Designing a minibinder for an octopus MIB2-like ubiquitin ligase

The target is E3 ubiquitin-protein ligase MIB2-like isoform X3 from Octopus vulgaris, possibly a single domain of it.

Target sequence: MFISVRPKVEDKASQTEAQPLDILTLEVKHLHRVSKKLAGKWQQLGRELEITQDDLEIIKIDHSYSVMEQGFQMLLKWFRGCDPAKRTPQTLKEALDETECYTAAECLLSDFS

Starting binder sequence: MNLLEIVILIERIILMILQNIMIKIIKILREKGDDKLRLKSYKIYVKYYKRIRRIFRRIRQRVYIKEEKENQ

A model of the two together, with the target as the first chain:
Amino acid sequence: MFISVRPKVEDKASQTEAQPLDILTLEVKHLHRVSKKLAGKWQQLGRELEITQDDLEIIKIDHSYSVMEQGFQMLLKWFRGCDPAKRTPQTLKEALDETECYTAAECLLSDFS
Amino acid sequence: MNLLEIVILIERIILMILQNIMIKIIKILREKGDDKLRLKSYKIYVKYYKRIRRIFRRIRQRVYIKEEKENQ
């Protein structure tokens, strides 16, 4: 009687399983965390994410009490209105990098690690 | 799997490796409390990330043109 021992082919990436940013799911909690680190750059980011200038001005007026809330509402508008294929951490990270929102981009990258 | 799909897969793998390296660097530098070096390191990562995306965009454009001509 012989029992072959199956060689271990354990998951070699189990220590650092990062998934591609273009297939991971972006959630509202990520937008909120990013908005805390945008400060005055939220309008520049909104333009990079193709939110119209009219919408940015409406958000600024409607939430004049909090710059952080202005940024969050801009991100929500993008999140709800963008092409579902582009509603990904990759899209948001690349926009943050392009607008030099590096602290927020670093935070976003860490949220998916 | 066609050539375009292979190129997309290779780009994804390279960017994942770069991402994993940066996540490790972020963790180490947070533990050391060196915020200036952490930010500088992130900016360097962004530079290489963008360079890789640009290279692969050019490759995808070349592959698309070649496949279009072969289908005529």
């Amino acid at each position: 009687m012989f029992i072959s021992v199956r060689p271990k082919v354990e998951d070699k990436a189990s220590q650092t399983e990062a998934q591609p940013l273009d297939i991971l799911t972006l959630e509202v909690k990520h937008l909120h965390r990013v908005s805390k680190k945008l400060a005055g750059k939220w309008q520049q980011l909104g333009r990079e994410l193709e939110i119209t200038q009219d919408d940015l001005e409406i958000i600024k007026i409607d939430h004049s009490y909090s710059v952080m809330e202005q940024g969050f509402q801009m991100l929500l508008k993008w999140f709800r209105g963008c092409d579902p294929a582009k509603r990904t951490p990759q899209t948001l990270k690349e926009a943050l990098d392009e607008t030099e929102c590096y602290t927020a981009a670093e935070c976003l990258l860490s949220d998916f690690s | 799997m066609n050539l375009l799909e292979i190129v997309i897969l290779i780009e994804r793998i390279i960017l994942m490796i770069l991402q994993n390296i940066m996540i490790k660097i972020i963790k180490i530098l947070r533990e050391k409390g060196d915020d200036k070096l952490r930010l500088k390191s992130y900016k360097i990562y962004v530079k290489y990330y963008k360079r890789i995306r640009r290279i692969f965009r050019r490759i995808r454009q070349r592959v698309y043109i070649k496949e279009e001509k072969e289908n005529q």

All structures and outcomes here are computed by a structure prediction model, and real binding may differ.

Trial 1. Arg53Lys, in the binder's second helix, is expected to give a stronger binder than the starting design. Both side chains form a salt bridge with target Glu94, so that contact does not explain the gain. Elsewhere, binder Asn20 comes to rest against target Glu17. This variant becomes the template, the best design so far, on which the next mutation is made.

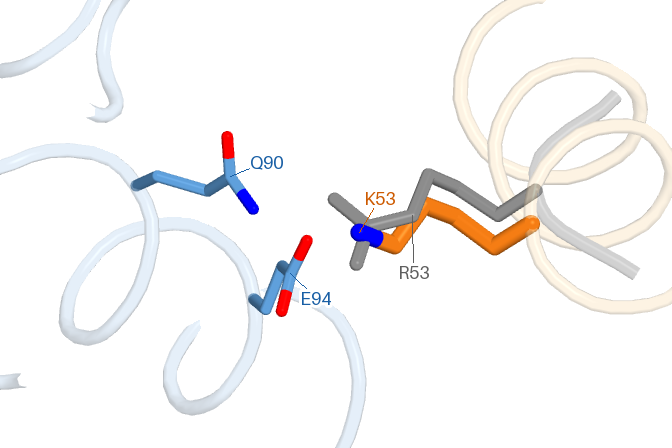
Arg53Lys near target Gln90 and Glu94, with the old side chain in gray, the new one in orange and target residues in blue. These views use one predicted model apiece and draw its polar contacts as dashes; the description keeps to bonds found in a majority of the models.

Trial 2. With Arg30Glu, in the first helix, the design is expected to be a stronger binder. Arginine donates a hydrogen bond to target Ser110, whereas glutamate makes no lasting contact with the target. That bond appears dispensable, although the contacts do not show why the change helps. Glu30 joins Lys53 in the template.

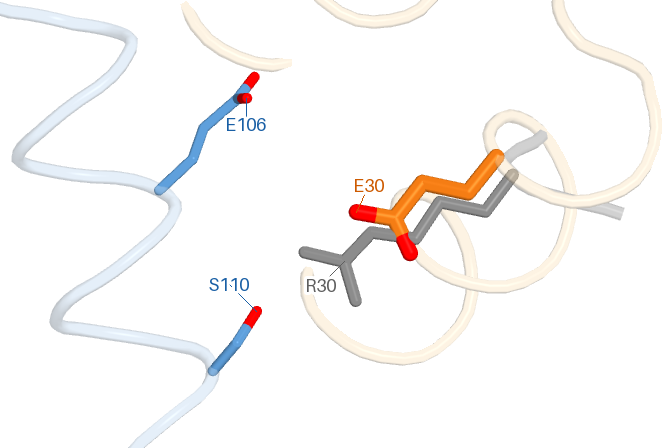
Arg30Glu with target Glu106 and Ser110.

Trial 3. Arg38His + Tyr45Asp is expected to be a much weaker binder. In the template's second helix, Arg38 forms a salt bridge with target Glu106, while Tyr45 hydrogen-bonds to target Lys93 and lies against both Lys93 and Leu109. The variant cannot be placed reliably on the target. Histidine is shorter than arginine and mostly uncharged, and aspartate replaces a broad ring with a small charged group, so either could be responsible. The template is unchanged.

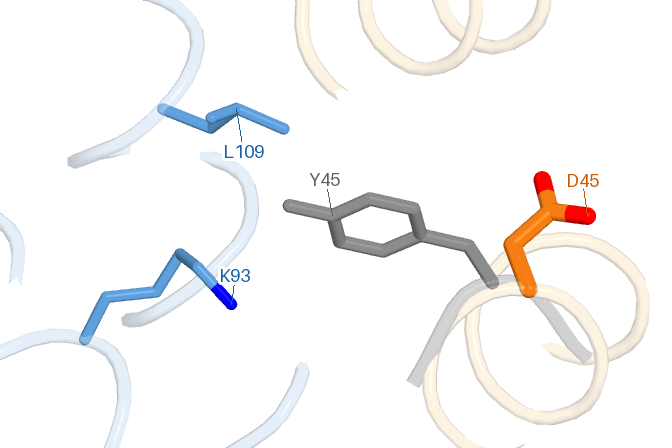
Tyr45Asp with target Lys93 and Leu109, the variant laid onto the template's pose.

Trial 4. A weaker binder is expected from Arg38Lys + Val46Ala, and neither is kept. Lys38 preserves the salt bridge to target Glu106, but Ala46 touches target Tyr102 in place of Asp97. The binder loses contacts from Arg12 to Pro20 and Tyr45 to Leu109, along with its Lys50 salt bridge to Glu98. Its Ile26 and Lys27 reach target Leu109 and Ser113, while Glu30 comes near the like charge of target Glu106. The smaller residue at 46 may let the helices settle differently, though Lys38 could contribute.

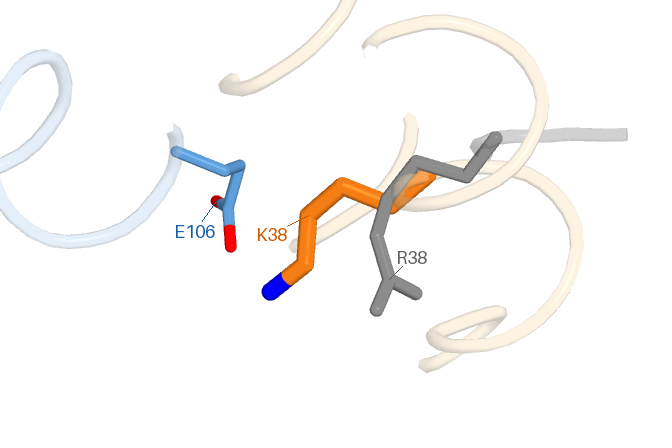
Arg38Lys beside target Glu106.

Trial 5. Asn20Leu + Lys53Arg is expected to bind much more weakly. Asn20, in the first helix, hydrogen-bonds to the backbone of target Ala18; leucine touches that residue but has no polar group to make the bond. Binder Gln19 and Tyr45 also lose touch with target Leu109, and binder Arg12 with Pro20. Arg53 keeps the salt bridge to target Glu94, so the lost backbone bond is the likelier cause, though the mutations are not separated. The template stays.

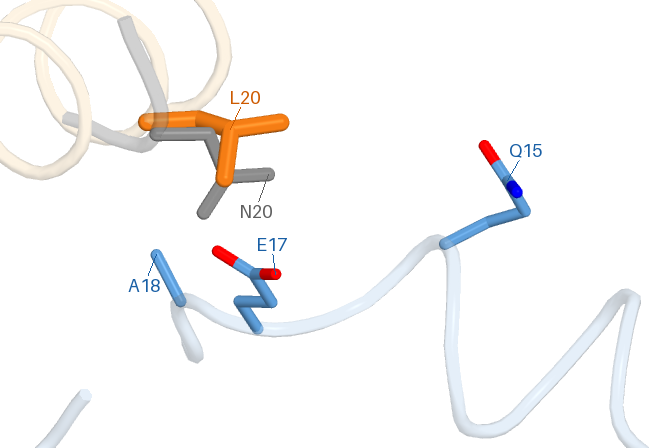
Asn20Leu with target Gln15, Glu17 and Ala18.

Trial 6. Ile23Met + Tyr49Trp is expected to bind about as well as the template, and is not adopted. Met23 covers target Leu109 and Ser113 as isoleucine does. Trp49 retains tyrosine's contacts with target Lys93 and Glu94, including a hydrogen bond to Glu94, and extends to Gln90. Meanwhile binder Met22 no longer lies against Leu109, nor Tyr45 against Lys93, so gains and losses may cancel.

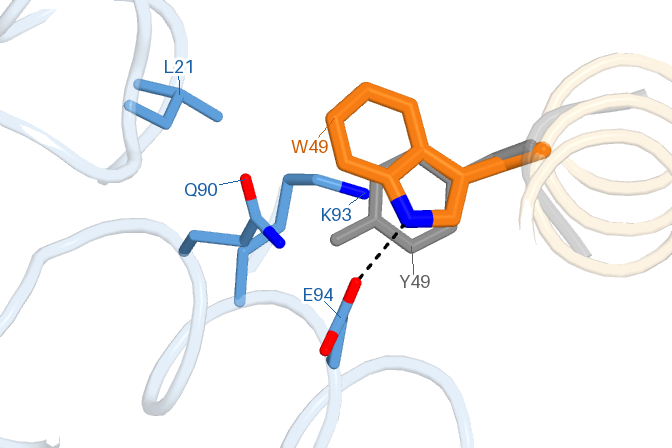
Tyr49Trp among target Leu21, Gln90, Lys93 and Glu94.

Trial 7. Met16Leu + Leu39Met leaves the design expected to be neither a stronger nor a weaker binder. In the first helix, Leu16 keeps methionine's contact with target Pro20 and adds Ala18 and Gln19. In the second, Met39 meets target Tyr102 just as leucine does. Both sites seem to tolerate an exchange between similarly sized hydrophobic residues. The template keeps Met16 and Leu39.

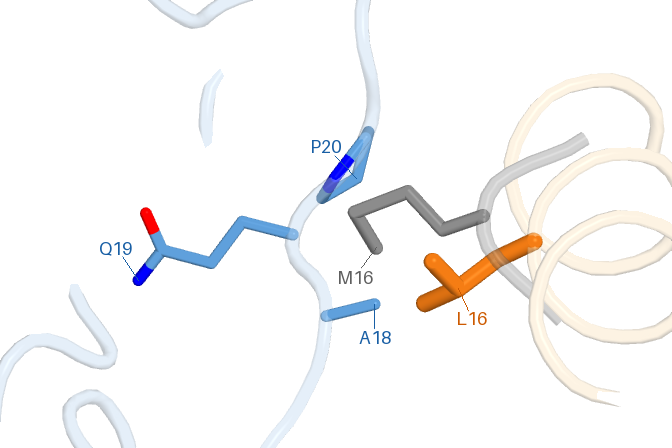
Met16Leu with target Ala18, Gln19 and Pro20.

Trial 8. The Arg12Lys + Val46Ser variant is expected to be a weaker binder and is set aside. Lys12 keeps the salt bridge to target Asp22 but lacks arginine's close packing against Pro20 and Asp22. Ser46 hydrogen-bonds to target Asp97 and touches Tyr102, while binder Lys50 trades its salt bridge with Glu98 for a bond to the Asp97 backbone. That bridge also disappears alongside Ala46, hinting that valine's bulk helps maintain it, though neither trial changes position 46 alone.

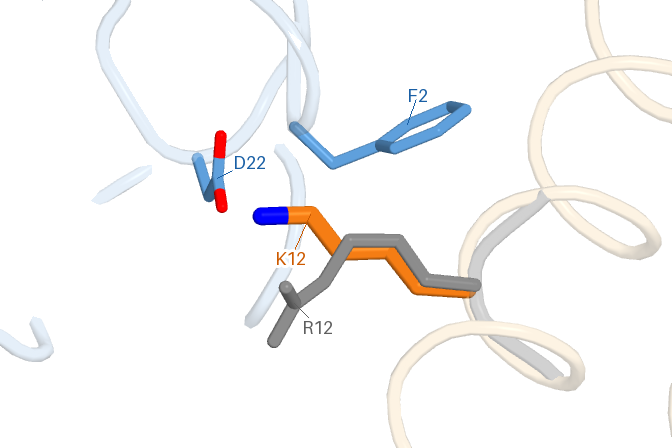
Arg12Lys with target Phe2 and Asp22, the old binder laid onto the new pose.

Trial 9. Tyr45Val is expected to make a much weaker binder. The tyrosine spans target Lys93 and Leu109 and hydrogen-bonds to the lysine; with valine, the model finds no dependable binding arrangement. Hydrophobic character alone evidently falls short, and the ring's reach, perhaps with its hydroxyl, seems necessary. This also fits the result with Asp45 in trial 3. Tyr45 stays.

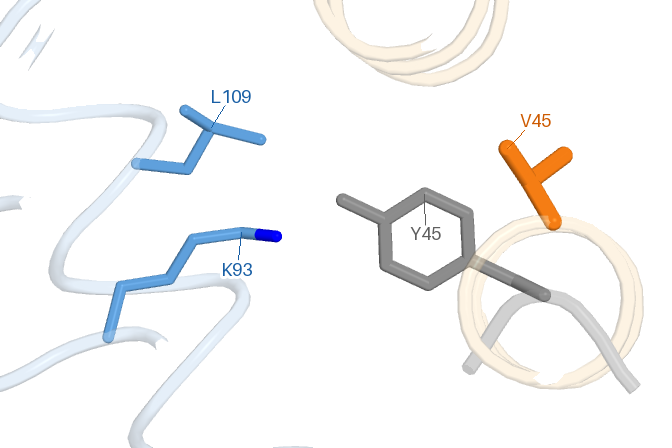
Tyr45Val with target Lys93 and Leu109.

Trial 10. With Arg38Tyr, the design is expected to be a far weaker binder. Tyrosine cannot reproduce arginine's salt bridge to target Glu106, and the binder's placement becomes uncertain. Of the replacements tried here, only lysine keeps both the charge and a well-defined complex, which suggests that this site needs a long, positive side chain. Arg38 remains.

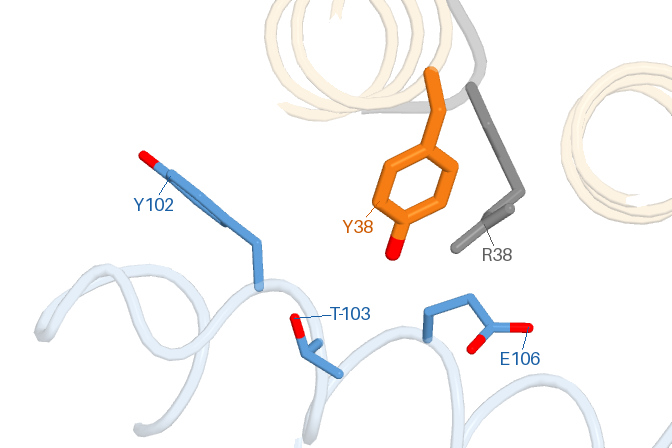
Arg38Tyr with target Tyr102, Thr103 and Glu106.

Trial 11. Gln19Ile, in the binder's first helix, is expected to be a weaker binder and is not carried forward. Glutamine lies against target Ala18, Leu21 and Leu109, whereas isoleucine touches Pro20 and Leu21. The binder moves on the target, and its Met22 also loses Leu109. A shorter, branched side chain may be unable to span the gap between the target's Leu21 loop and its Leu109 helix.

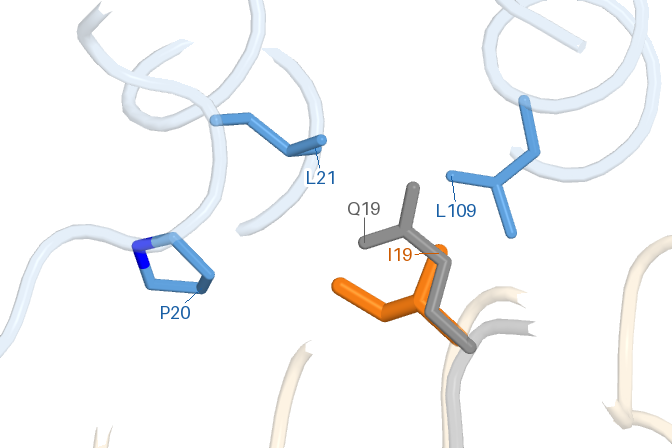
Gln19Ile with target Pro20, Leu21 and Leu109, the old binder laid onto the new pose.

Trial 12. Gln19Lys + Lys53Arg is expected to be a stronger binder. Binder Lys19 keeps the contacts with target Leu21 and Leu109 and adds hydrogen bonds to the backbone of target Thr16 and Gln19. Lysine suits such a site, with a long hydrocarbon stem for the leucines and an amino tip for backbone carbonyls. Binder Arg12 also gains target Ile23. Arg53 still pairs with target Glu94, and since trial 1 favors lysine there, Lys19 is the probable source of the gain. Both mutations enter the template, which retains Glu30.

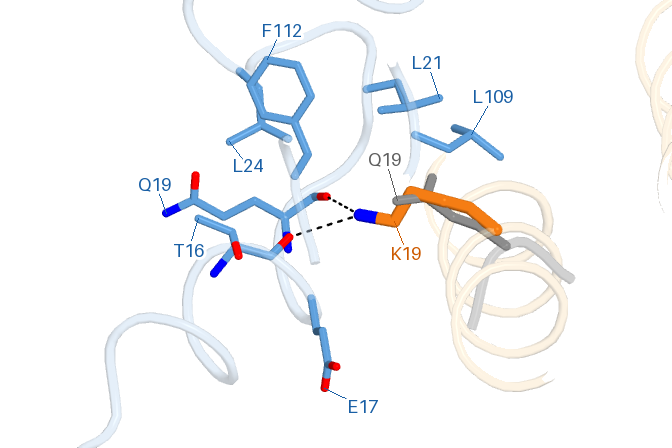
Gln19Lys among target Thr16, Glu17, Gln19, Leu21, Leu24, Leu109 and Phe112.

Trial 13. A weaker binder is expected with Tyr49Glu. Tyrosine rests against target Lys93 and Glu94 and hydrogen-bonds to Glu94. Glutamate instead forms a salt bridge with Lys93 and a hydrogen bond with Gln90, but sits near the negative charge of target Asp97. Farther away, binder Arg12 loses its salt bridge to Asp22. The new polar bonds apparently do not make up for the repulsion and the missing ring, which tryptophan supplies in trial 6. The template keeps Tyr49.

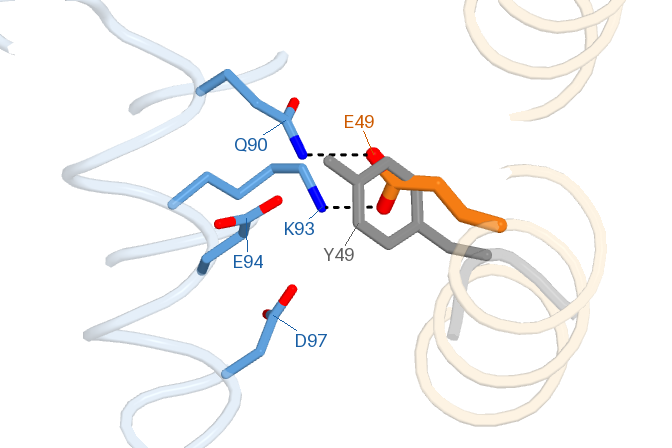
Tyr49Glu with target Gln90, Lys93, Glu94 and Asp97.

Trial 14. Ile23Val + Tyr42Pro is expected to be a much weaker binder, so neither is retained. Binder Tyr42 hydrogen-bonds to target Asp97 and nestles against Asp97, Tyr102, Ala105 and Glu106, while Ile23 covers target Leu109 and Ser113. The variant has no trustworthy position on the target. Proline removes the ring and tends to disrupt a helix, making it the likelier cause, although the shorter Val23 may add to the loss.

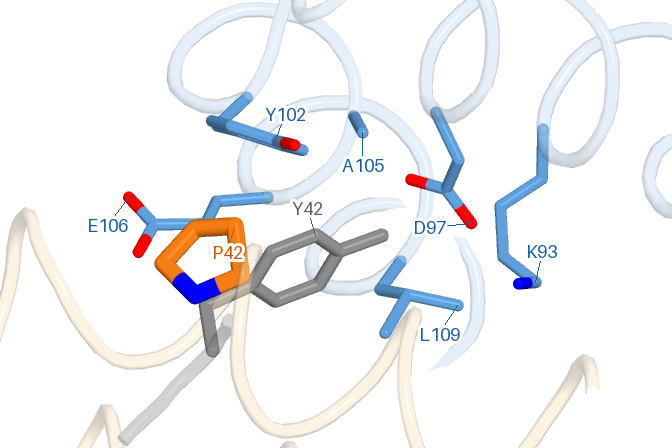
Tyr42Pro with target Lys93, Asp97, Tyr102, Ala105, Glu106 and Leu109, the variant laid onto the template's pose.

Trial 15. Asn20Phe + Ile23Leu is expected to bind far more weakly. In this template Asn20 hydrogen-bonds to the backbone of target Glu17, but Phe20 finds no stable partner on the target. Leu23 keeps target Leu109 and Ser113 and adds Ser110. The binder is displaced, and its Arg12 loses Pro20 and Asp22. As in trial 5, a large loss accompanies a hydrophobic residue at 20, which points to the asparagine's importance without isolating it. The template is unchanged.

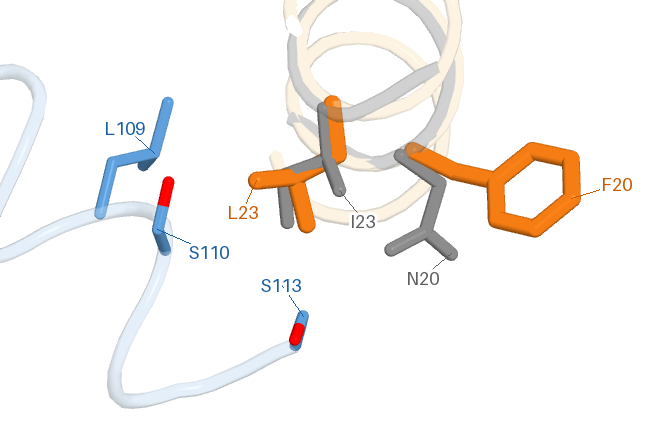
Asn20Phe + Ile23Leu with target Leu109, Ser110 and Ser113, the old binder laid onto the new pose.

Trial 16. Tyr64Phe, toward the end of the second helix, is expected to give a much weaker binder. Neither residue makes a consistent contact with the target, yet the binder docks differently once the hydroxyl is gone. The contacts do not explain this result. Tyr64 is kept.

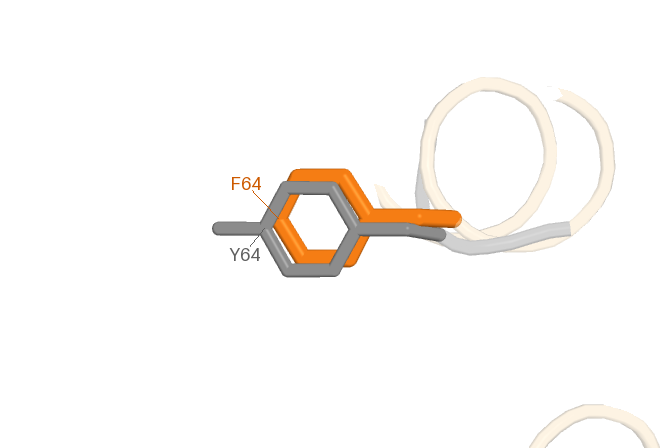
Tyr64Phe, the old binder laid onto the new pose, with no target residue close enough to draw.

The best design overall comes from trial 12. It differs from the start by Gln19Lys + Arg30Glu, with position 53 back at arginine. Its interface is predicted with confidence, and it is expected to be a much stronger binder than the starting design.

Final binder sequence: MNLLEIVILIERIILMILKNIMIKIIKILEEKGDDKLRLKSYKIYVKYYKRIRRIFRRIRQRVYIKEEKENQ

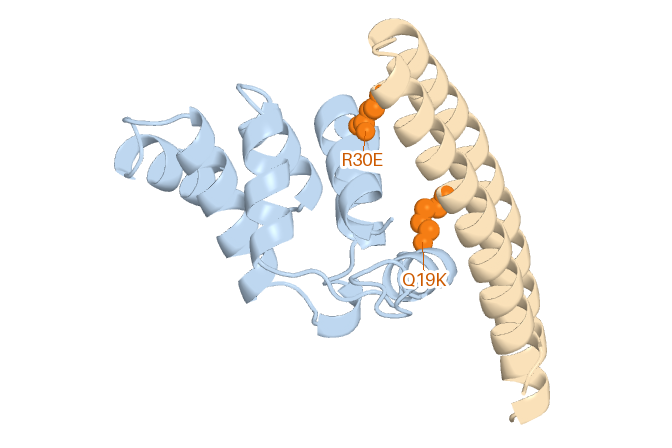
The final complex, with the target in pale blue, the binder in pale orange and the side chains that differ from the start as orange spheres.

On the binder's second helix, the predictions favor aromatic residues flanked by positive charges. Tyr45 bridges target Lys93 and Leu109, Tyr42 sits among target Asp97, Tyr102, Ala105 and Glu106, and tyrosine or perhaps tryptophan at 49 covers target Lys93 and Glu94. Around them, Arg38, Lys50 and lysine or arginine at 53 pair with target Glu106, Glu98 and Glu94, respectively. Valine appears preferable to smaller residues at 46.

On the first helix, the predictions favor side chains that both pack and make polar bonds: Arg12 at target Pro20 and Asp22, Lys19 reaching past target Leu21 and Leu109 to the backbone, and Asn20 bonding to the backbone near target Glu17. Medium-sized hydrophobic residues suit binder positions 16 and 23, as well as 39 on the second helix. Glutamate is favored over arginine at 30, although it makes no lasting target contact.

The predictions argue against a small residue at 45, an uncharged one at 38, isoleucine at 19 and glutamate at 49. From paired mutations, they also caution against proline at 42 and hydrophobic residues at 20. Even away from the interface, they favor keeping tyrosine over phenylalanine at 64.